Client: The target is a transcriptional repressor from Spirochaetales.

Target sequence: MEGKERTRKRSRQREEILAVLRSTKEHPTAAMLHSAARKRIPRLSLGTVYRNLDVLEEMGLVLHIRNGNAQDRFDGDVSPHYHFVCDVCGAVLDMALPYRPELDEAATREGFRVLGHRLDFHGTCPACSKP

Starting minibinder: MKKEKFNQKEKDYVRHRVYMFAIEATKKAGIEGDELFDELSKILEEMLKNPAAIYKLLKAIDEYKANQ

Modelled complex:
Amino acid sequence: MEGKERTRKRSRQREEILAVLRSTKEHPTAAMLHSAARKRIPRLSLGTVYRNLDVLEEMGLVLHIRNGNAQDRFDGDVSPHYHFVCDVCGAVLDMALPYRPELDEAATREGFRVLGHRLDFHGTCPACSKP
Amino acid sequence: MKKEKFNQKEKDYVRHRVYMFAIEATKKAGIEGDELFDELSKILEEMLKNPAAIYKLLKAIDEYKANQ
């Protein structure tokens, strides 16, 4: 009884977090996801959000975008694409640059069994480049 | 003591640092613990009221990671 109830609770929490993430084109932080998910799960803690995001990443359902200068961001679109990370404000933006499978081909020629690649650009976003 | 309070951005960054560390540490230790993260949330919110305590915590995290 207790084990089944905890499993159902964890599944509901994880499903809500994923639903929130998929409902936005933004790349939210865990804190943003927590605030949104609490609308349906008022007792949800931020720590539990972090734990569920880790599980979702391991399941391949969420991309975890590392940000050395700010909070990490999360993307519900796991399709191959690239990001820009602003070193000034910490924003994470989708790149219009098309995915480049030739990078995987180049690595394969070096003898690696290549499963894919990820690429993040860093610098100053348009908003932070304004005077 | 240079700072008496964190602003919201600083608190979110500290929370981020602490939760990311907790995920890594519990995986290495083989610890399962949804209740652990709920309790950590409560403790961390109390600690966030005192920047000096947070600086010590972050230093301890950094020292632990350097010894891995």

Consultant: Structures and outcomes here are all computed predictions, with nothing measured in a lab.

Client: What do D12→Y and D34→Q do to the binder?

Consultant: Predicted affinity is much lower, and the variant has no reliable placement. D12, on helix 1, only grazes the target's A31 and Q71, whereas D34, on helix 2, forms salt bridges with its R10 and R51. Losing that charge is a plausible cause, though the bulky tyrosine may contribute.

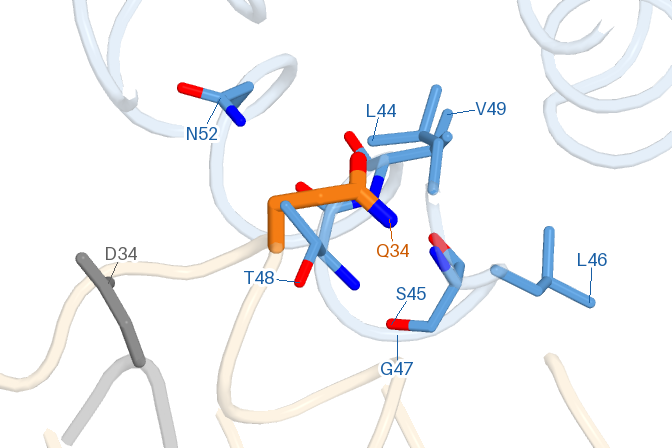
D34→Q overlaid on the earlier pose near target S45 to T48, with the old side chain gray, the new one orange and target residues blue. In every panel, a dashed line is a polar contact in that particular model; the discussion ignores those that don't recur across predictions.

Client: How about Y19→W with E32→D?

Consultant: Predicted affinity is higher, so this variant becomes the reference. Tryptophan lies against the same target residues as tyrosine, L46, G47 and Y50, perhaps covering them more fully. In the binder's loop, E32 had no lasting contact, but D32 pairs with target R51, which D34 releases. Either mutation could explain the gain.

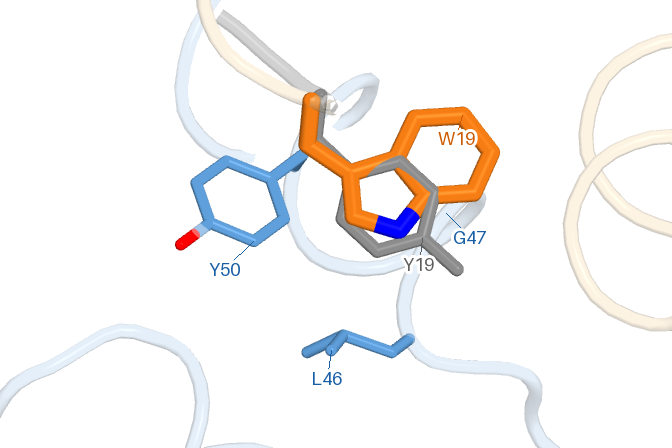
Y19→W beside target L46, G47 and Y50.

Client: And I23→E with F37→N?

Consultant: Predicted affinity falls sharply. In the reference, I23 rests against target Y50, R51 and D54, and F37 against G47 and R51. The variant docks differently, with E23 hydrogen-bonding to target T48 and N37 to the backbone of L44. Two nonpolar side chains probably helped hold the original arrangement.

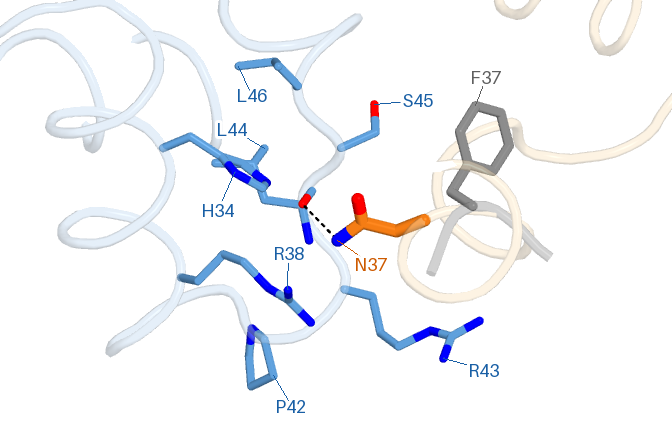
F37→N near target L44, S45 and L46, with the old binder overlaid on the new pose.

Client: What about K27→M and D32→F?

Consultant: The variant has lower predicted affinity. K27, on helix 1, loses its salt bridges to target D54 and E58, and methionine only brushes D54. F32 leans on target R51 but cannot pair with its charge. Both mutations remove complementary charges, which likely accounts for the decline.

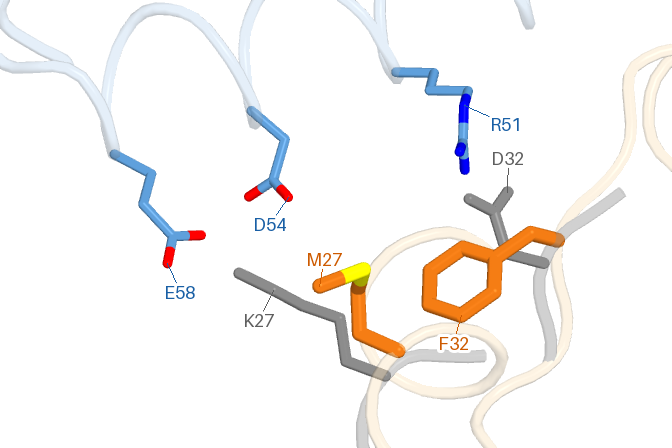
K27→M and D32→F with target R51, D54 and E58.

Client: Suppose we make D34→N and F37→K?

Consultant: Predicted affinity is far lower, with no dependable docking to inspect. Asparagine lacks the charge D34 uses to pair with target R6 and R10 in the reference. Lysine replaces a ring lying against target G47 and R51, and might be repelled by that arginine.

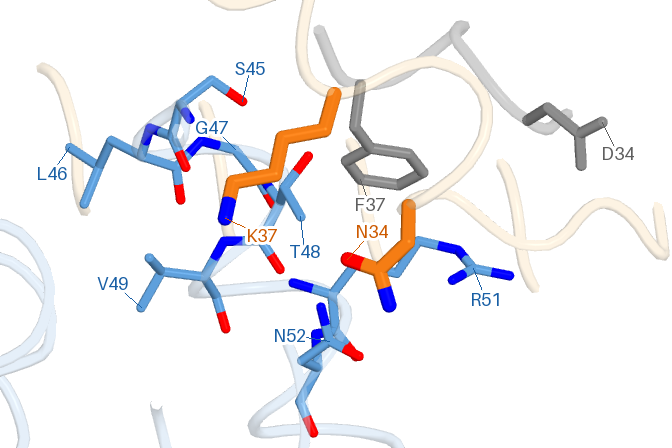
F37→K and D34→N overlaid on the earlier pose near target G47, T48 and R51.

Client: How do K27→N and S41→N fare?

Consultant: Predicted affinity is about the same, and the reference stays. N27 trades the two salt bridges for a hydrogen bond to target D54. On helix 2, S41's hydrogen bonds to target S45 and the G47 backbone give way to a faint contact with L46. Neither original set of bonds appears indispensable.

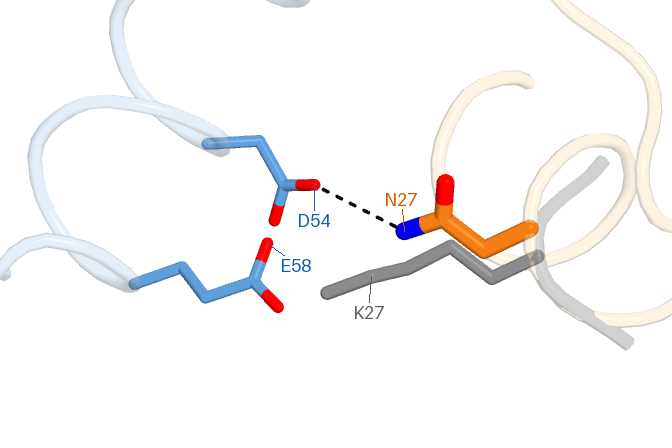
K27→N beside target D54 and E58.

Client: What happens with R15→D and K27→M?

Consultant: They give lower predicted affinity. Position 15, on helix 1, still touches target L46, but M27 again forfeits the bridges to D54 and E58. The binder shifts, and its D38 loses hydrogen bonds to target S45 and T48. Since asparagine was tolerated, position 27 may need a polar group more than a charge.

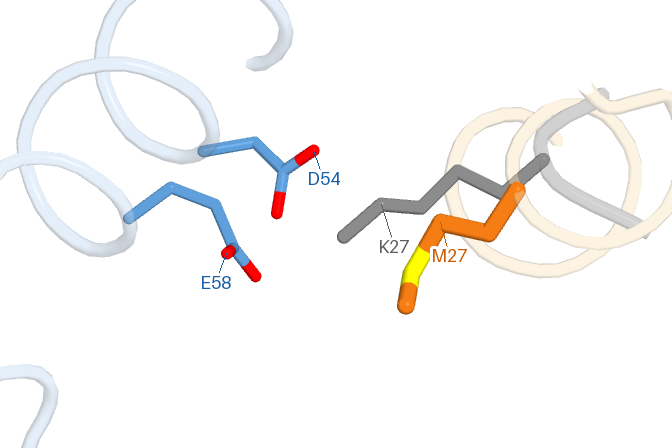
K27→M beside target D54 and E58.

Client: And H16→Y together with D34→H?

Consultant: Predicted affinity drops steeply. H16, on helix 1, sits among target Y50, Q71 and D72, hydrogen-bonding to Y50 and the D72 backbone. Tyrosine bonds to D72 but loses Y50. H34 touches target R10 without the bridges to R6 and R10. Every replacement of D34 so far accompanies a large predicted loss, though always alongside another mutation.

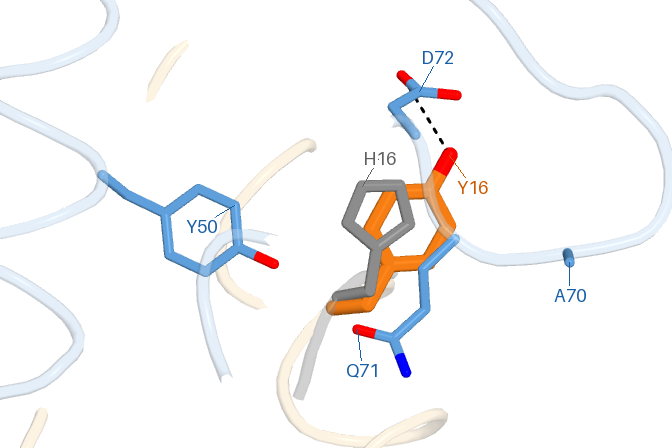
H16→Y among target Y50, Q71 and D72.

Client: What comes of K27→L and F37→N?

Consultant: Lower predicted affinity. Leucine, like methionine, hardly reaches target D54 and offers it no polar partner. N37 keeps contact with target G47 and bonds to T48, but leaves R51. Binder D38 and S41 also lose hydrogen bonds, suggesting that helix 2 is less well seated.

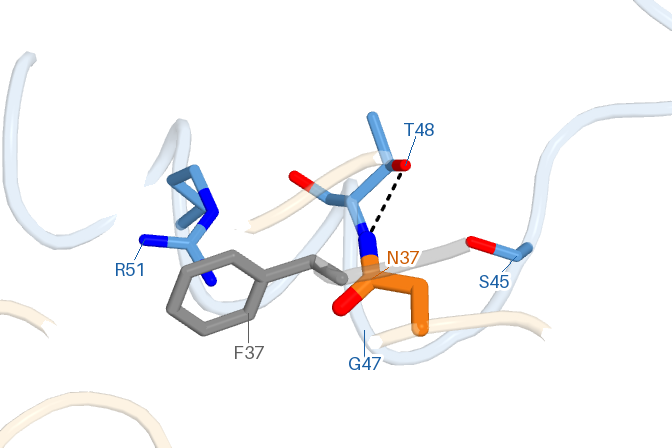
F37→N near target G47, T48 and R51.

Client: How about R15→I with F37→T?

Consultant: Predicted affinity is lower. I15 keeps arginine's contact with target L46, while the small threonine reaches G47 but no longer R51. Binder R17 gains bonds to target N67, A70 and D72, yet D38 and S41 again lose some of theirs. The phenyl ring may help position helix 2.

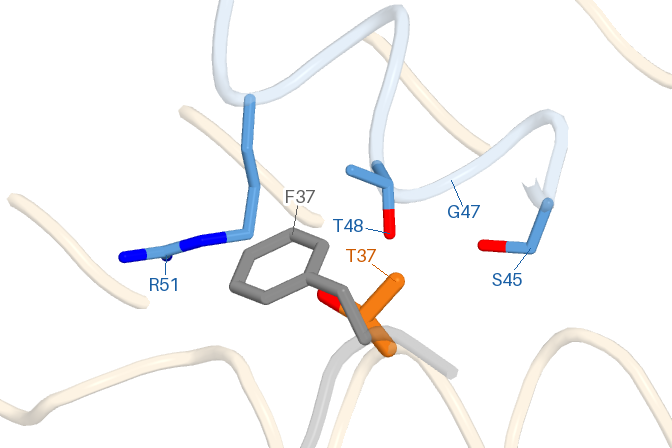
F37→T near target G47, T48 and R51.

Client: What if we make H16→A and W19→N?

Consultant: The result is much lower predicted affinity. Alanine loses histidine's hydrogen bonds and scarcely meets target Y50 and Q71. N19 keeps Y50 but gives up tryptophan's contacts with L46 and G47. Shrinking both side chains probably leaves the centre of the interface poorly filled.

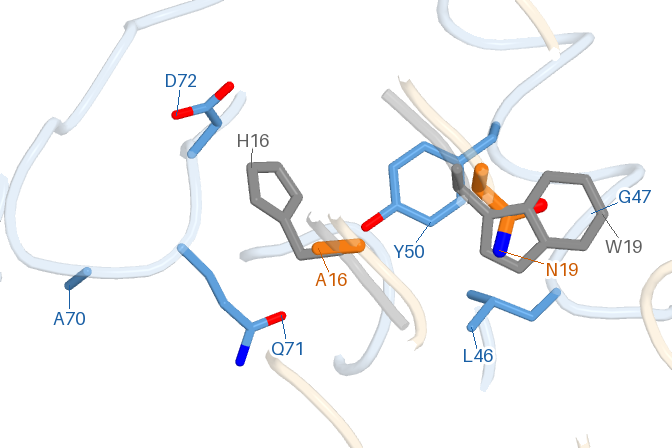
H16→A and W19→N with target L46, G47, Y50, Q71 and D72.

Client: And D12→G with H16→Q?

Consultant: Predicted affinity is essentially unchanged, so neither is kept. Glycine, like aspartate, only skims target Q71. Glutamine loses the hydrogen bond to target Y50 but preserves histidine's packing and its bond to the D72 backbone, so it seems a workable substitute.

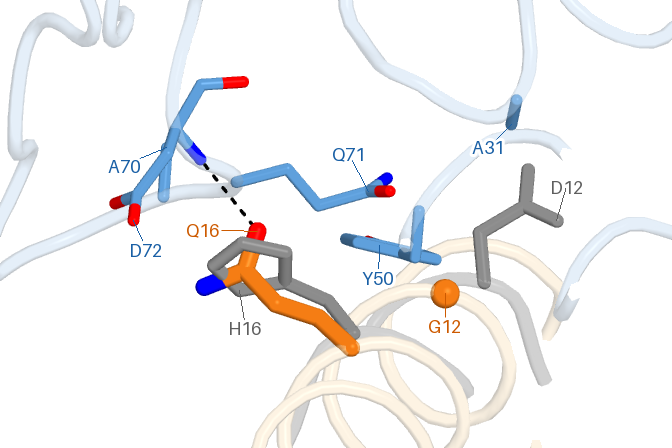
H16→Q and D12→G near target Y50, Q71 and D72.

Client: What do D12→E and Y13→W do?

Consultant: They leave predicted affinity about level, and the reference stands. E12 still makes only a glancing contact with target Q71. W13, on helix 1, keeps tyrosine's contact with target A70 and adds Q71, with no evident benefit from the larger ring.

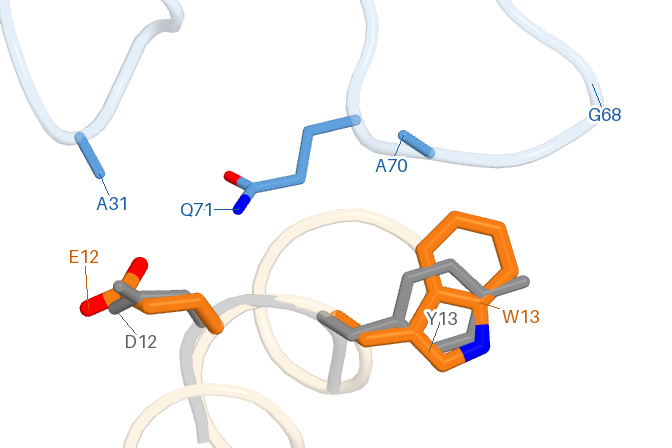
Y13→W and D12→E near target A70 and Q71.

Client: How does I23→M with D32→P turn out?

Consultant: Predicted affinity comes out lower. Methionine retains target D54 but loses isoleucine's contacts with Y50 and R51, so the branched shape may fit better. Proline removes the loop's salt bridge to R51, although binder D34 picks up that arginine. It could also distort the loop.

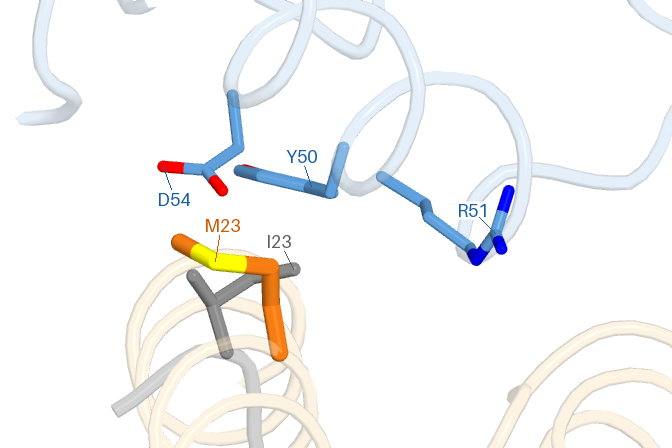
I23→M beside target Y50, R51 and D54.

Client: What about combining D12→E and H16→Q?

Consultant: Predicted affinity is higher, making this the new reference. E12 now rests against target Q71, which D12 only grazed. Q16 lacks histidine's hydrogen bond to Y50 but bonds to both the backbone and side chain of target D72. Binder D34 also regains R51. Each mutation appeared earlier in a neutral pair, so the benefit may depend on having both.

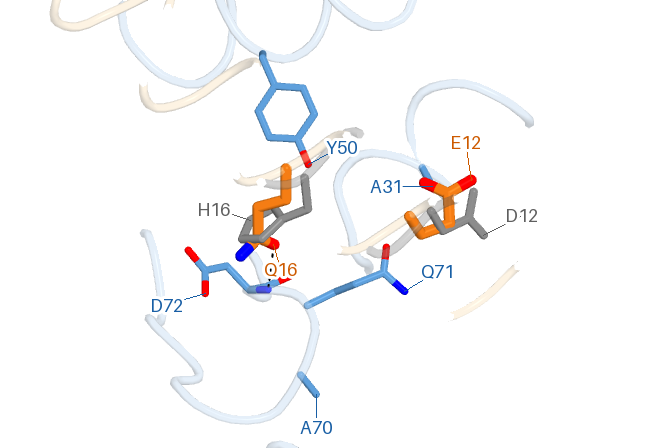
H16→Q and D12→E near target Y50, Q71 and D72.

Client: And E12→L with M20→I?

Consultant: This pair has lower predicted affinity. L12 keeps the contact with target Q71 and adds a backbone hydrogen bond. M20, on helix 1, lay against target Y50 and H64, whereas isoleucine only brushes Y50, R66 and D72. Binder Q16 loses Y50 too. Methionine's lost reach is the likelier cause.

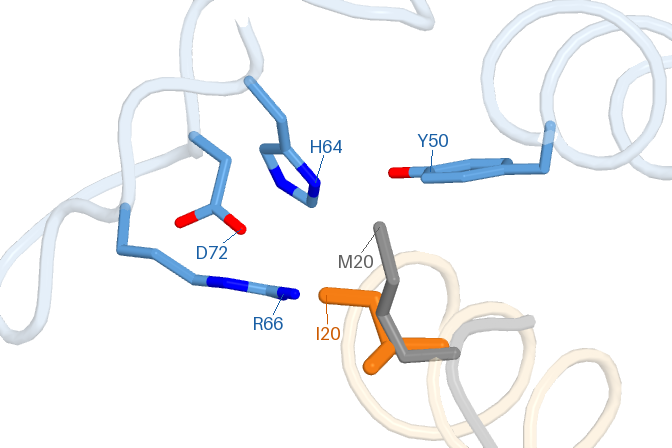
M20→I near target Y50, H64, R66 and D72.

Client: What do Y13→L and G33→E do?

Consultant: Predicted affinity is higher, and both are carried forward. L13 touches target A70 and Q71, where tyrosine met only A70, and binder I23 recovers its contact with R51. In the loop, G33 grazed target R51, and E33 has no persistent partner. Its charge might suit the nearby arginines, but the contacts don't settle the cause, since tryptophan at 13 also reached Q71 without a gain.

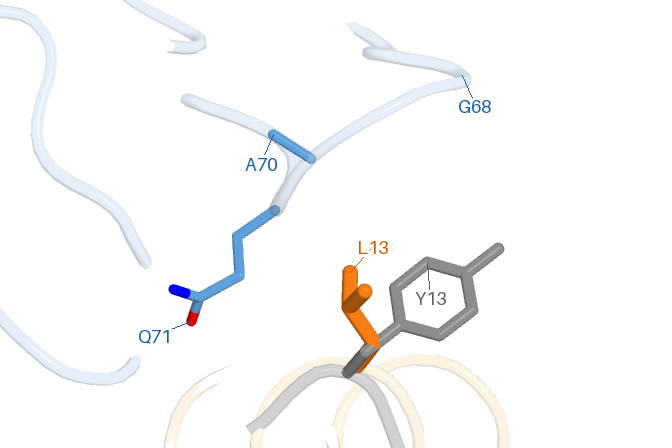
Y13→L beside target G68, A70 and Q71.

Client: Which design is best overall?

Consultant: That one, with much higher predicted affinity than the start and a confidently modelled interface. It carries D12→E, Y13→L, H16→Q, Y19→W, E32→D and G33→E.

Final sequence: MKKEKFNQKEKELVRQRVWMFAIEATKKAGIDEDELFDELSKILEEMLKNPAAIYKLLKAIDEYKANQ

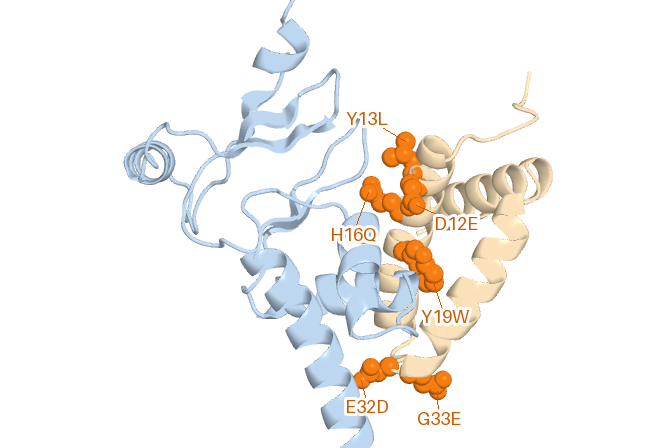
The final complex, with the target pale blue, the binder pale orange and side chains that differ from the start as orange spheres.

Client: So what does this target want from a binder?

Consultant: The predictions favor a well-filled nonpolar centre over target L46, G47, Y50, R51 and H64, supplied by binder W19, M20, I23 and F37. Around it, they favor acids at binder positions 32 and 34 facing the target's arginines, and lysine or asparagine at 27 facing D54. At the target's A70 to D72 loop, they favor binder Q16 for hydrogen bonding, with E12 and L13 alongside. Binder D38 and S41 add hydrogen bonds around target S45 to T48, though S41 appears replaceable.

The predictions disfavor removing the acid at 32 or especially 34, putting a nonpolar residue at 27, replacing F37 with a polar one, or shrinking 16 and 19 together. Even nonpolar swaps at 20 and 23 accompany losses. Because every variant pairs two mutations, each preference for a single position remains an inference.